# Mutating a minibinder against an Alcanivorax Sel1 repeat protein

A phenylalanine projects from a target helix at the heart of this site, with binder side chains gathered around its ring. The target is a Sel1 repeat family protein from Alcanivorax profundi, and its partner is a 63-residue minibinder. All structures and effects on binding here are computed, and none has been measured.

Target sequence: MAGAADYKKHFIVANKVAKAEGEPWIDEYRTNTKDFERGKDPSAAIAEFNYLAFDGSVASSIRLCAIYAYGVESEVNPIAGLFWCGKAYEAGYKAAESIRRELFLKHWPEYEG

Starting binder: MFEGYSKKERVVNLKTLVMALKEGVPANEKQKEVLRRVERRFGEKFRYRDMTDEQAEEILRLI

Here is the predicted structure of the unmutated complex.
């Protein structure tokens, strides 16, 4: 399963960022992370990460970057991956640039020139 | 582009697509048409970060 081991390091960072961010998102982030990781309803969990990220949760944007770029409990979504990895990078998560670049090169090869 | 997703996922996917396109993420013509429909329905000055779930659902019914 391509990329499965690599994405987990991003989730570890997201958890640390969530703890540092604290309120108002930490309780919902942690509950949603548990729901996502246990697989009860990953679709609903991904949607909730989106709402948290729209509201400003950097931790959630990091999760979505990895979720959409690597297809974690979702199909790979290159546009959402580029967007959320961009937001994560702007917020200080430098590793998101590598994810974004790999995603871009894979799905938009015509832009290499 | 929205097929096979739950209703809630389709809403967030539309919101994300519209914001991504406005920020310059490359897109195909079907995706660009979604942006044109949003502008036609809500106006060219519509603030994409402010799209409500109800507004997104309205667009989804048209596509």
């Amino acid at each position: 399963m391509a990329g499965a081991a690599d994405y987990k390091k991003h989730f570890i960072v997201a958890n640390k960022v969530a703890k540092a961010e604290g309120e108002p998102w930490i309780d919902e982030y942690r509950t949603n992370t548990k729901d996502f990781e246990r697989g009860k309803d990953p679709s609903a969990a991904i949607a909730e990460f989106n709402y948290l990220a729209f509201d400003g949760s950097v931790a959630s944007s990091i999760r979505l970057c990895a979720i959409y770029a690597y297809g974690v409990e979702s199909e790979v979504n290159p546009i959402a991956g580029l967007f959320w990895c961009g937001k994560a990078y702007e917020a200080g998560y430098k590793a998101a640039e590598s994810i974004r670049r790999e995603l871009f090169l894979k799905h938009w090869p015509e832009y290499e020139g | 582009m929205f097929e096979g997703y739950s209703k809630k996922e389709r809403v967030v996917n539309l919101k994300t697509l519209v914001m991504a396109l406005k920020e310059g993420v490359p897109a195909n013509e079907k995706q660009k048409e979604v942006l044109r429909r949003v502008e036609r329905r809500f106006g060219e000055k519509f603030r994409y970060r402010d799209m409500t779930d109800e507004q997104a659902e309205e667009i989804l019914r048209l596509i």

That phenylalanine is Phe83. The binder's first helix surrounds it with Thr16, Met19, Ala20 and Glu23, and the following loop runs past target Ile79 and Leu82. Each design is made from the incumbent, the best design so far.

## Design 1: p.Val25Lys

Predicted affinity falls sharply with p.Val25Lys. In the incumbent, this loop valine rests against target Ile79 and Leu82. The variant cannot be placed reliably, plausibly because those hydrocarbon side chains offer nothing to compensate a charge.

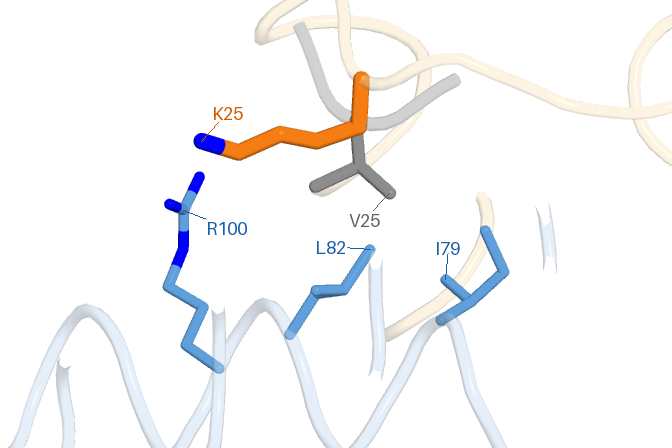
Binder p.Val25Lys near target Ile79, Leu82 and Arg100, with the old side chain gray, the new one orange and target residues blue. Throughout, dashed lines are the polar contacts of just the one model drawn; the description keeps to bonds found in a majority of the models.

## Design 2: p.Asn13Asp/p.Ala20Leu/p.Pro26Val

Together, p.Asn13Asp/p.Ala20Leu/p.Pro26Val are predicted to be very harmful. In the first helix, Asn13 originally grazes target Tyr68 and Asn77 and Ala20 meets Phe83, while the loop's Pro26 lies against target Phe104, Trp108 and Tyr111. No dependable complex emerges, and this design cannot separate the effects of charge, bulk and loop flexibility.

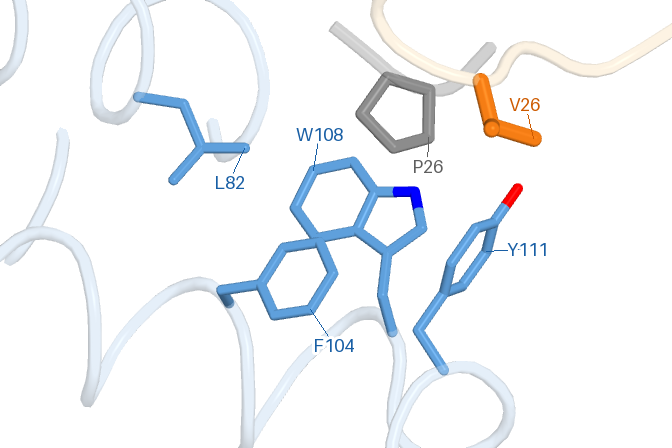
Binder p.Pro26Val, laid onto the earlier pose, with target Leu82, Phe104, Trp108 and Tyr111.

## Design 3: p.Glu9Gln

The mutation p.Glu9Gln is predicted to be roughly neutral and is not kept. Glu9, in the first helix, hydrogen-bonds to target Ser43, whereas glutamine only brushes Ser43, Ile46, Ala47 and Tyr68. Binder Thr16 also loses contact with target Phe83. Neither interaction appears decisive here.

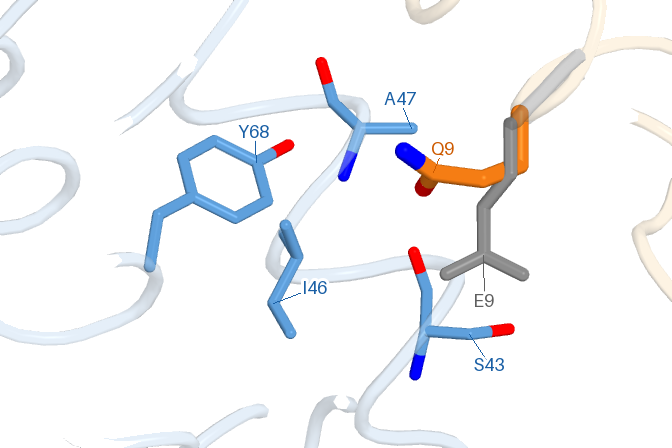
Binder p.Glu9Gln with target Ser43, Ile46, Ala47 and Tyr68.

## Design 4: p.Arg49Gln

Computed binding goes down with p.Arg49Gln. This loop arginine sits near target Lys87, and glutamine makes no lasting target contact. Removing a like-charge pairing would ordinarily help, so the contacts do not explain the decline.

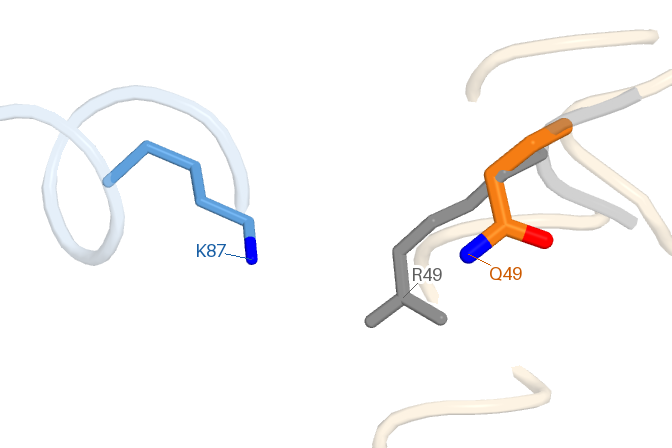
Binder p.Arg49Gln with target Lys87.

## Design 5: p.Asp53Thr

In the third helix, p.Asp53Thr is predicted to weaken binding greatly. Aspartate lies against target Tyr51 and hydrogen-bonds to it, but threonine scarcely reaches it. Binder Thr16 also loses its contacts with target Phe83 and Trp84, suggesting that the carboxylate helps seat the wider interface.

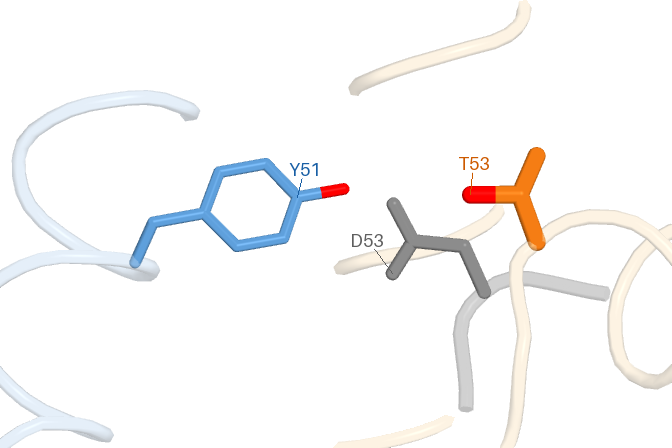
Binder p.Asp53Thr with target Tyr51.

## Design 6: p.Asn13Asp/p.Lys15Phe/p.Pro26Ile

The combination p.Asn13Asp/p.Lys15Phe/p.Pro26Ile is predicted to be strongly deleterious. It puts a charge near target Tyr68, replaces the first-helix lysine lying along target Phe54, and removes the proline beside target Trp108. Phenylalanine and isoleucine look chemically suited to aromatic neighbours, yet the binding position becomes uncertain, and the individual effects are unresolved.

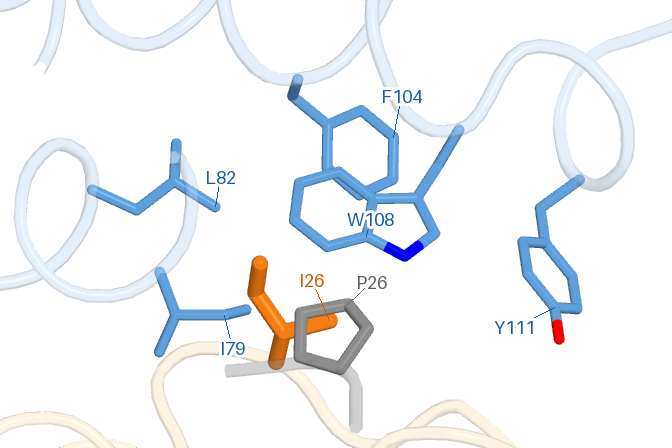
Binder p.Pro26Ile with target Ile79, Leu82, Phe104, Trp108 and Tyr111.

## Design 7: p.Val12Gln/p.Gln31Phe/p.Asp53Ile

With p.Val12Gln/p.Gln31Phe/p.Asp53Ile, predicted affinity falls steeply. The incumbent's Val12 nestles among target Ala47, Asn50, Tyr51 and Phe54, and its second-helix Gln31 touches target Ile79. The variant has no reliable arrangement. A longer, polar residue 12 may fit poorly, and isoleucine cannot reproduce Asp53's hydrogen bond to target Tyr51.

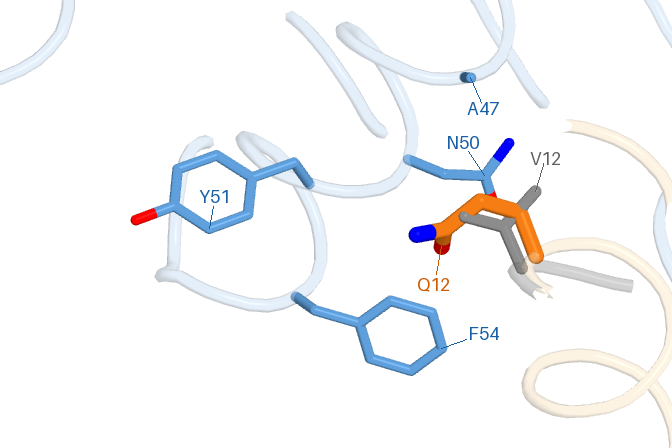
Binder p.Val12Gln with target Ala47, Asn50, Tyr51 and Phe54.

## Design 8: p.Val12Lys/p.Glu23Asn/p.Val25Arg

Computed binding goes far down for p.Val12Lys/p.Glu23Asn/p.Val25Arg. Both valines, which face largely nonpolar target surfaces, become long and charged, and asparagine cannot keep Glu23's salt bridge to target Lys87. Any of these could contribute, but the complex is too uncertain to show new contacts.

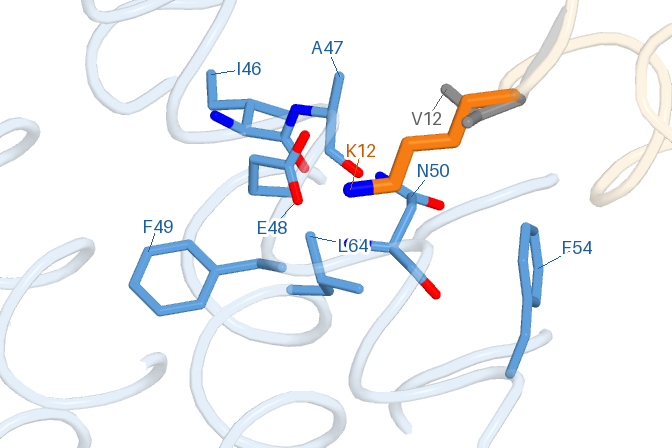
Binder p.Val12Lys, laid onto the earlier pose, with target residues including Ala47, Asn50 and Phe54.

## Design 9: p.Asn13Asp

On its own, p.Asn13Asp is predicted to be very harmful. Asparagine's faint contacts with target Tyr68 and Asn77 hardly explain why the binder no longer settles reliably. Perhaps the position is too sheltered for a charge, or needs the amide's hydrogen-bond donor. This mutation could be enough to account for designs 2 and 6, leaving their other mutations unjudged.

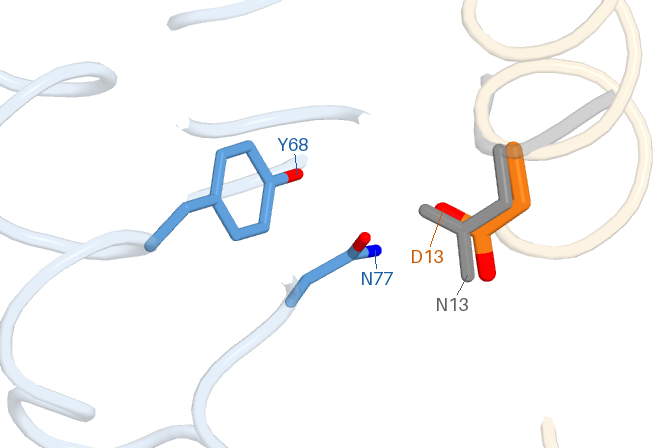
Binder p.Asn13Asp with target Tyr68 and Asn77.

## Design 10: p.Val11Phe

A large fall in predicted affinity follows p.Val11Phe. This first-helix valine only skims target Tyr51, and the variant yields no trustworthy complex. The ring may crowd the interface or disturb the binder's own fold, though the contacts establish neither.

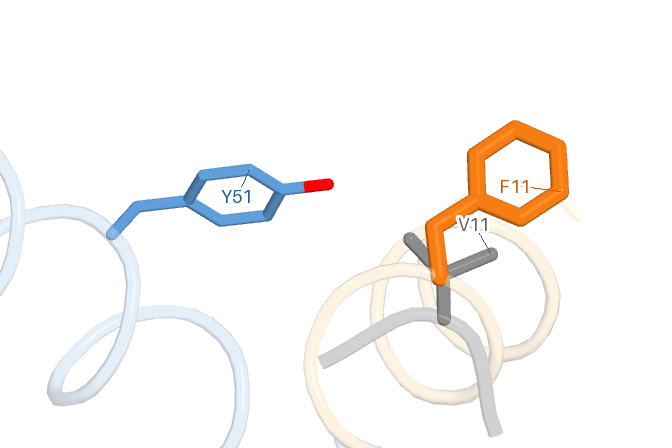
Binder p.Val11Phe with target Tyr51.

## Design 11: p.Pro26Arg

Predicted affinity rises with p.Pro26Arg, and this design becomes the incumbent. Proline touches target Phe104, Trp108 and Tyr111, while arginine retains only Trp108. A cationic side chain can interact favorably with a tryptophan ring, which might outweigh the lost packing, but the contacts alone do not explain the gain.

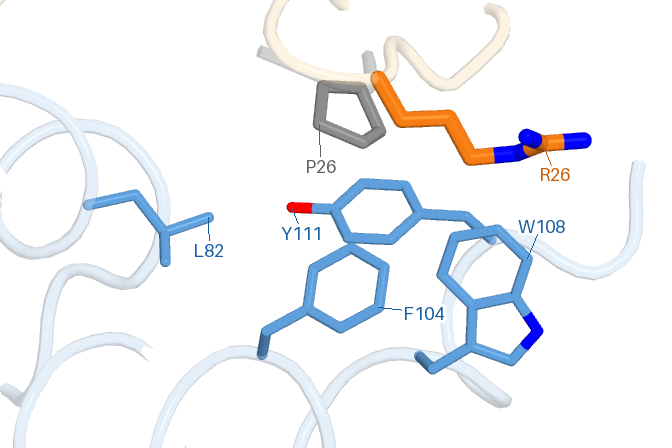
Binder p.Pro26Arg with target Leu82, Phe104, Trp108 and Tyr111.

## Design 12: p.Val25Phe/p.Arg26Pro/p.Arg49Lys

The set p.Val25Phe/p.Arg26Pro/p.Arg49Lys is predicted to be about neutral, so the Arg26 incumbent stays. Its Val25 touches only target Leu82, whereas phenylalanine spans Ile79, Leu82 and Phe83. The restored proline meets target Trp108 and Tyr111, and residue 49 has no stable target contact before or after.

Elsewhere, binder Tyr5 gains a hydrogen bond to target Asn77, and binder Ala20 replaces Gln31 against target Ile79. The broader packing may offset giving up Arg26.

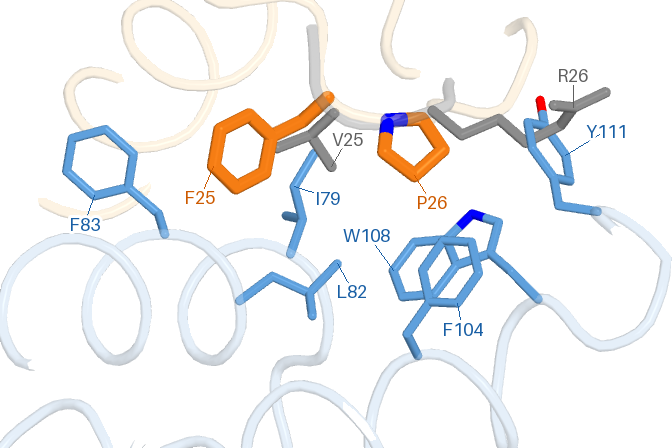
Binder p.Val25Phe/p.Arg26Pro with target Ile79, Leu82, Phe83, Phe104, Trp108 and Tyr111.

## Design 13: p.Val25Phe

Alone, p.Val25Phe is predicted to weaken binding severely. Exchanging the valine against target Leu82 for a ring now leaves the binder without a dependable placement. This variant differs from design 12 only in having arginine at 26 and 49. Since 26 is adjacent, a reasonable inference is that the ring needs proline to shape the loop around it.

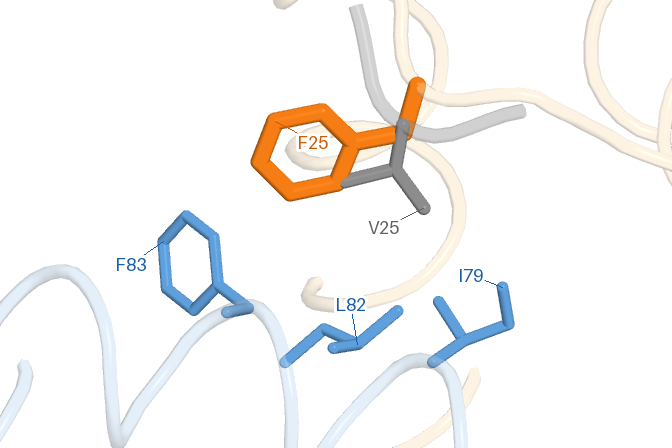
Binder p.Val25Phe, laid onto the earlier pose, with target Ile79, Leu82 and Phe83.

## Design 14: p.Val25Gly/p.Gln31Arg/p.Asp53Gln

For p.Val25Gly/p.Gln31Arg/p.Asp53Gln, computed binding goes down sharply. Glycine removes the side chain touching target Leu82, arginine brings charge toward target Ile79, and glutamine replaces the carboxylate bonded to target Tyr51. Each is a plausible cost, and no convincing complex forms to help distinguish them.

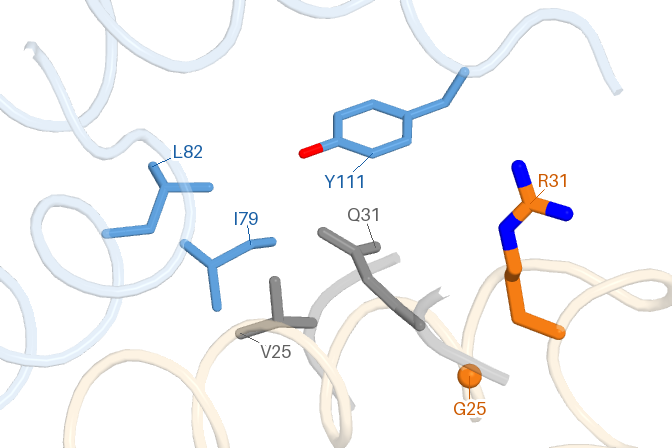
Binder p.Val25Gly/p.Gln31Arg, laid onto the earlier pose, with target Ile79, Leu82 and Tyr111.

## Design 15: p.Thr16Val/p.Ala27Leu/p.Asp53Met

The mutations p.Thr16Val/p.Ala27Leu/p.Asp53Met are predicted to be highly deleterious. In the incumbent, Thr16 sits against target Ala80, Phe83 and Trp84, while the loop's Ala27 has no regular target partner. The variant's placement is unresolved. Valine keeps threonine's shape without its hydroxyl, but losing Asp53 may suffice to explain the result, as design 5 suggests.

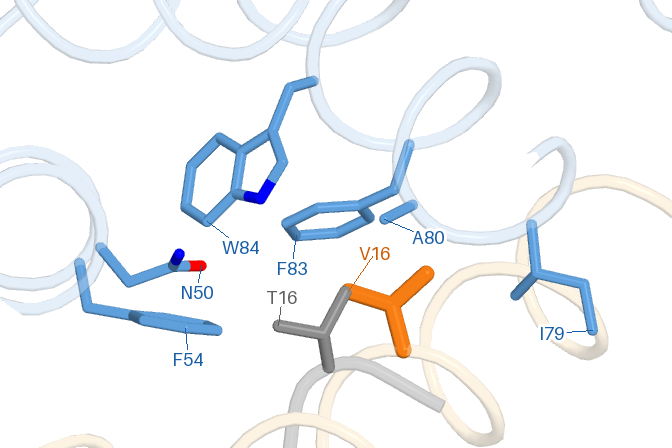
Binder p.Thr16Val with target residues including Asn50, Ala80, Phe83 and Trp84.

## Design 16: p.Val25Phe/p.Arg26Pro/p.Asp50Lys

Computed binding goes up with p.Val25Phe/p.Arg26Pro/p.Asp50Lys, and all three are kept. Phenylalanine extends residue 25's reach from target Leu82 to Ile79 and Phe83 as well. Proline meets target Leu82, Phe104, Trp108 and Tyr111, where arginine meets just Trp108. Again binder Tyr5 bonds to target Asn77, and binder Ala20 takes over from Gln31 at target Ile79.

Compared with design 12, this variant keeps Arg49 and carries Lys50, so the advantage traces to those loop positions. Neither Asp50 nor Lys50 holds a target contact, which suggests an indirect effect of charge or loop shape.

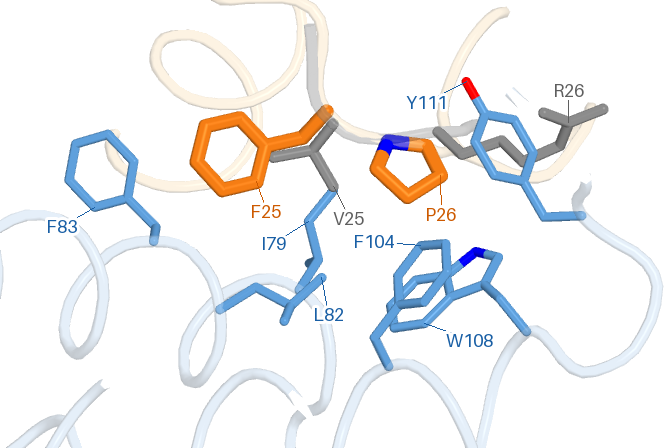
Binder p.Val25Phe/p.Arg26Pro beside target Ile79, Leu82, Phe83, Phe104, Trp108 and Tyr111.

## The final design

Design 16 is the best overall, with a confidently modeled interface and predicted binding far better than at the start. Because Pro26 is restored, its net change is p.Val25Phe/p.Asp50Lys.

Final binder: MFEGYSKKERVVNLKTLVMALKEGFPANEKQKEVLRRVERRFGEKFRYRKMTDEQAEEILRLI

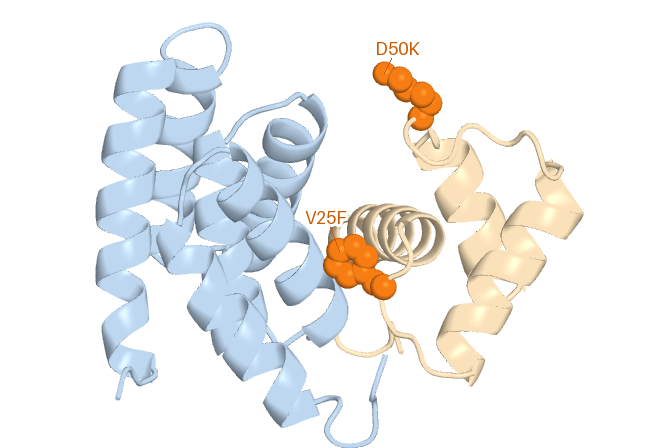
The whole final complex, target pale blue and binder pale orange, with the side chains of p.Val25Phe/p.Asp50Lys as orange spheres.

## What this target wants from a binder

The predictions favor a helix with a mostly nonpolar face, where binder Val12, Thr16, Leu17, Met19 and Ala20 cover the target surface around Tyr51, Phe54, Ile79, Phe83 and Trp84. Polar contacts frame it: binder Lys8 and Glu23 form salt bridges with target Glu48 and Lys87, and binder Ser6 and Glu9 bond to target Ser43, although glutamine is tolerated at 9.

Single mutations most clearly support keeping binder Asp53, bonded to target Tyr51, and the neutral amide of binder Asn13, which bonds to target Tyr68 in the final model. Binder position 25 is best kept hydrophobic against target Ile79 and Leu82. Phenylalanine is favored there in company with Arg49, Lys50 and a Pro26 that lies against the target's Phe104, Trp108 and Tyr111.

The predictions argue against lysine at binder position 25, aspartate at 13, phenylalanine at 11, glutamine at 49 and replacing Asp53. They also disfavor Phe25 beside Arg26: each appears in an improved design, but these neighbours are best chosen as a pair.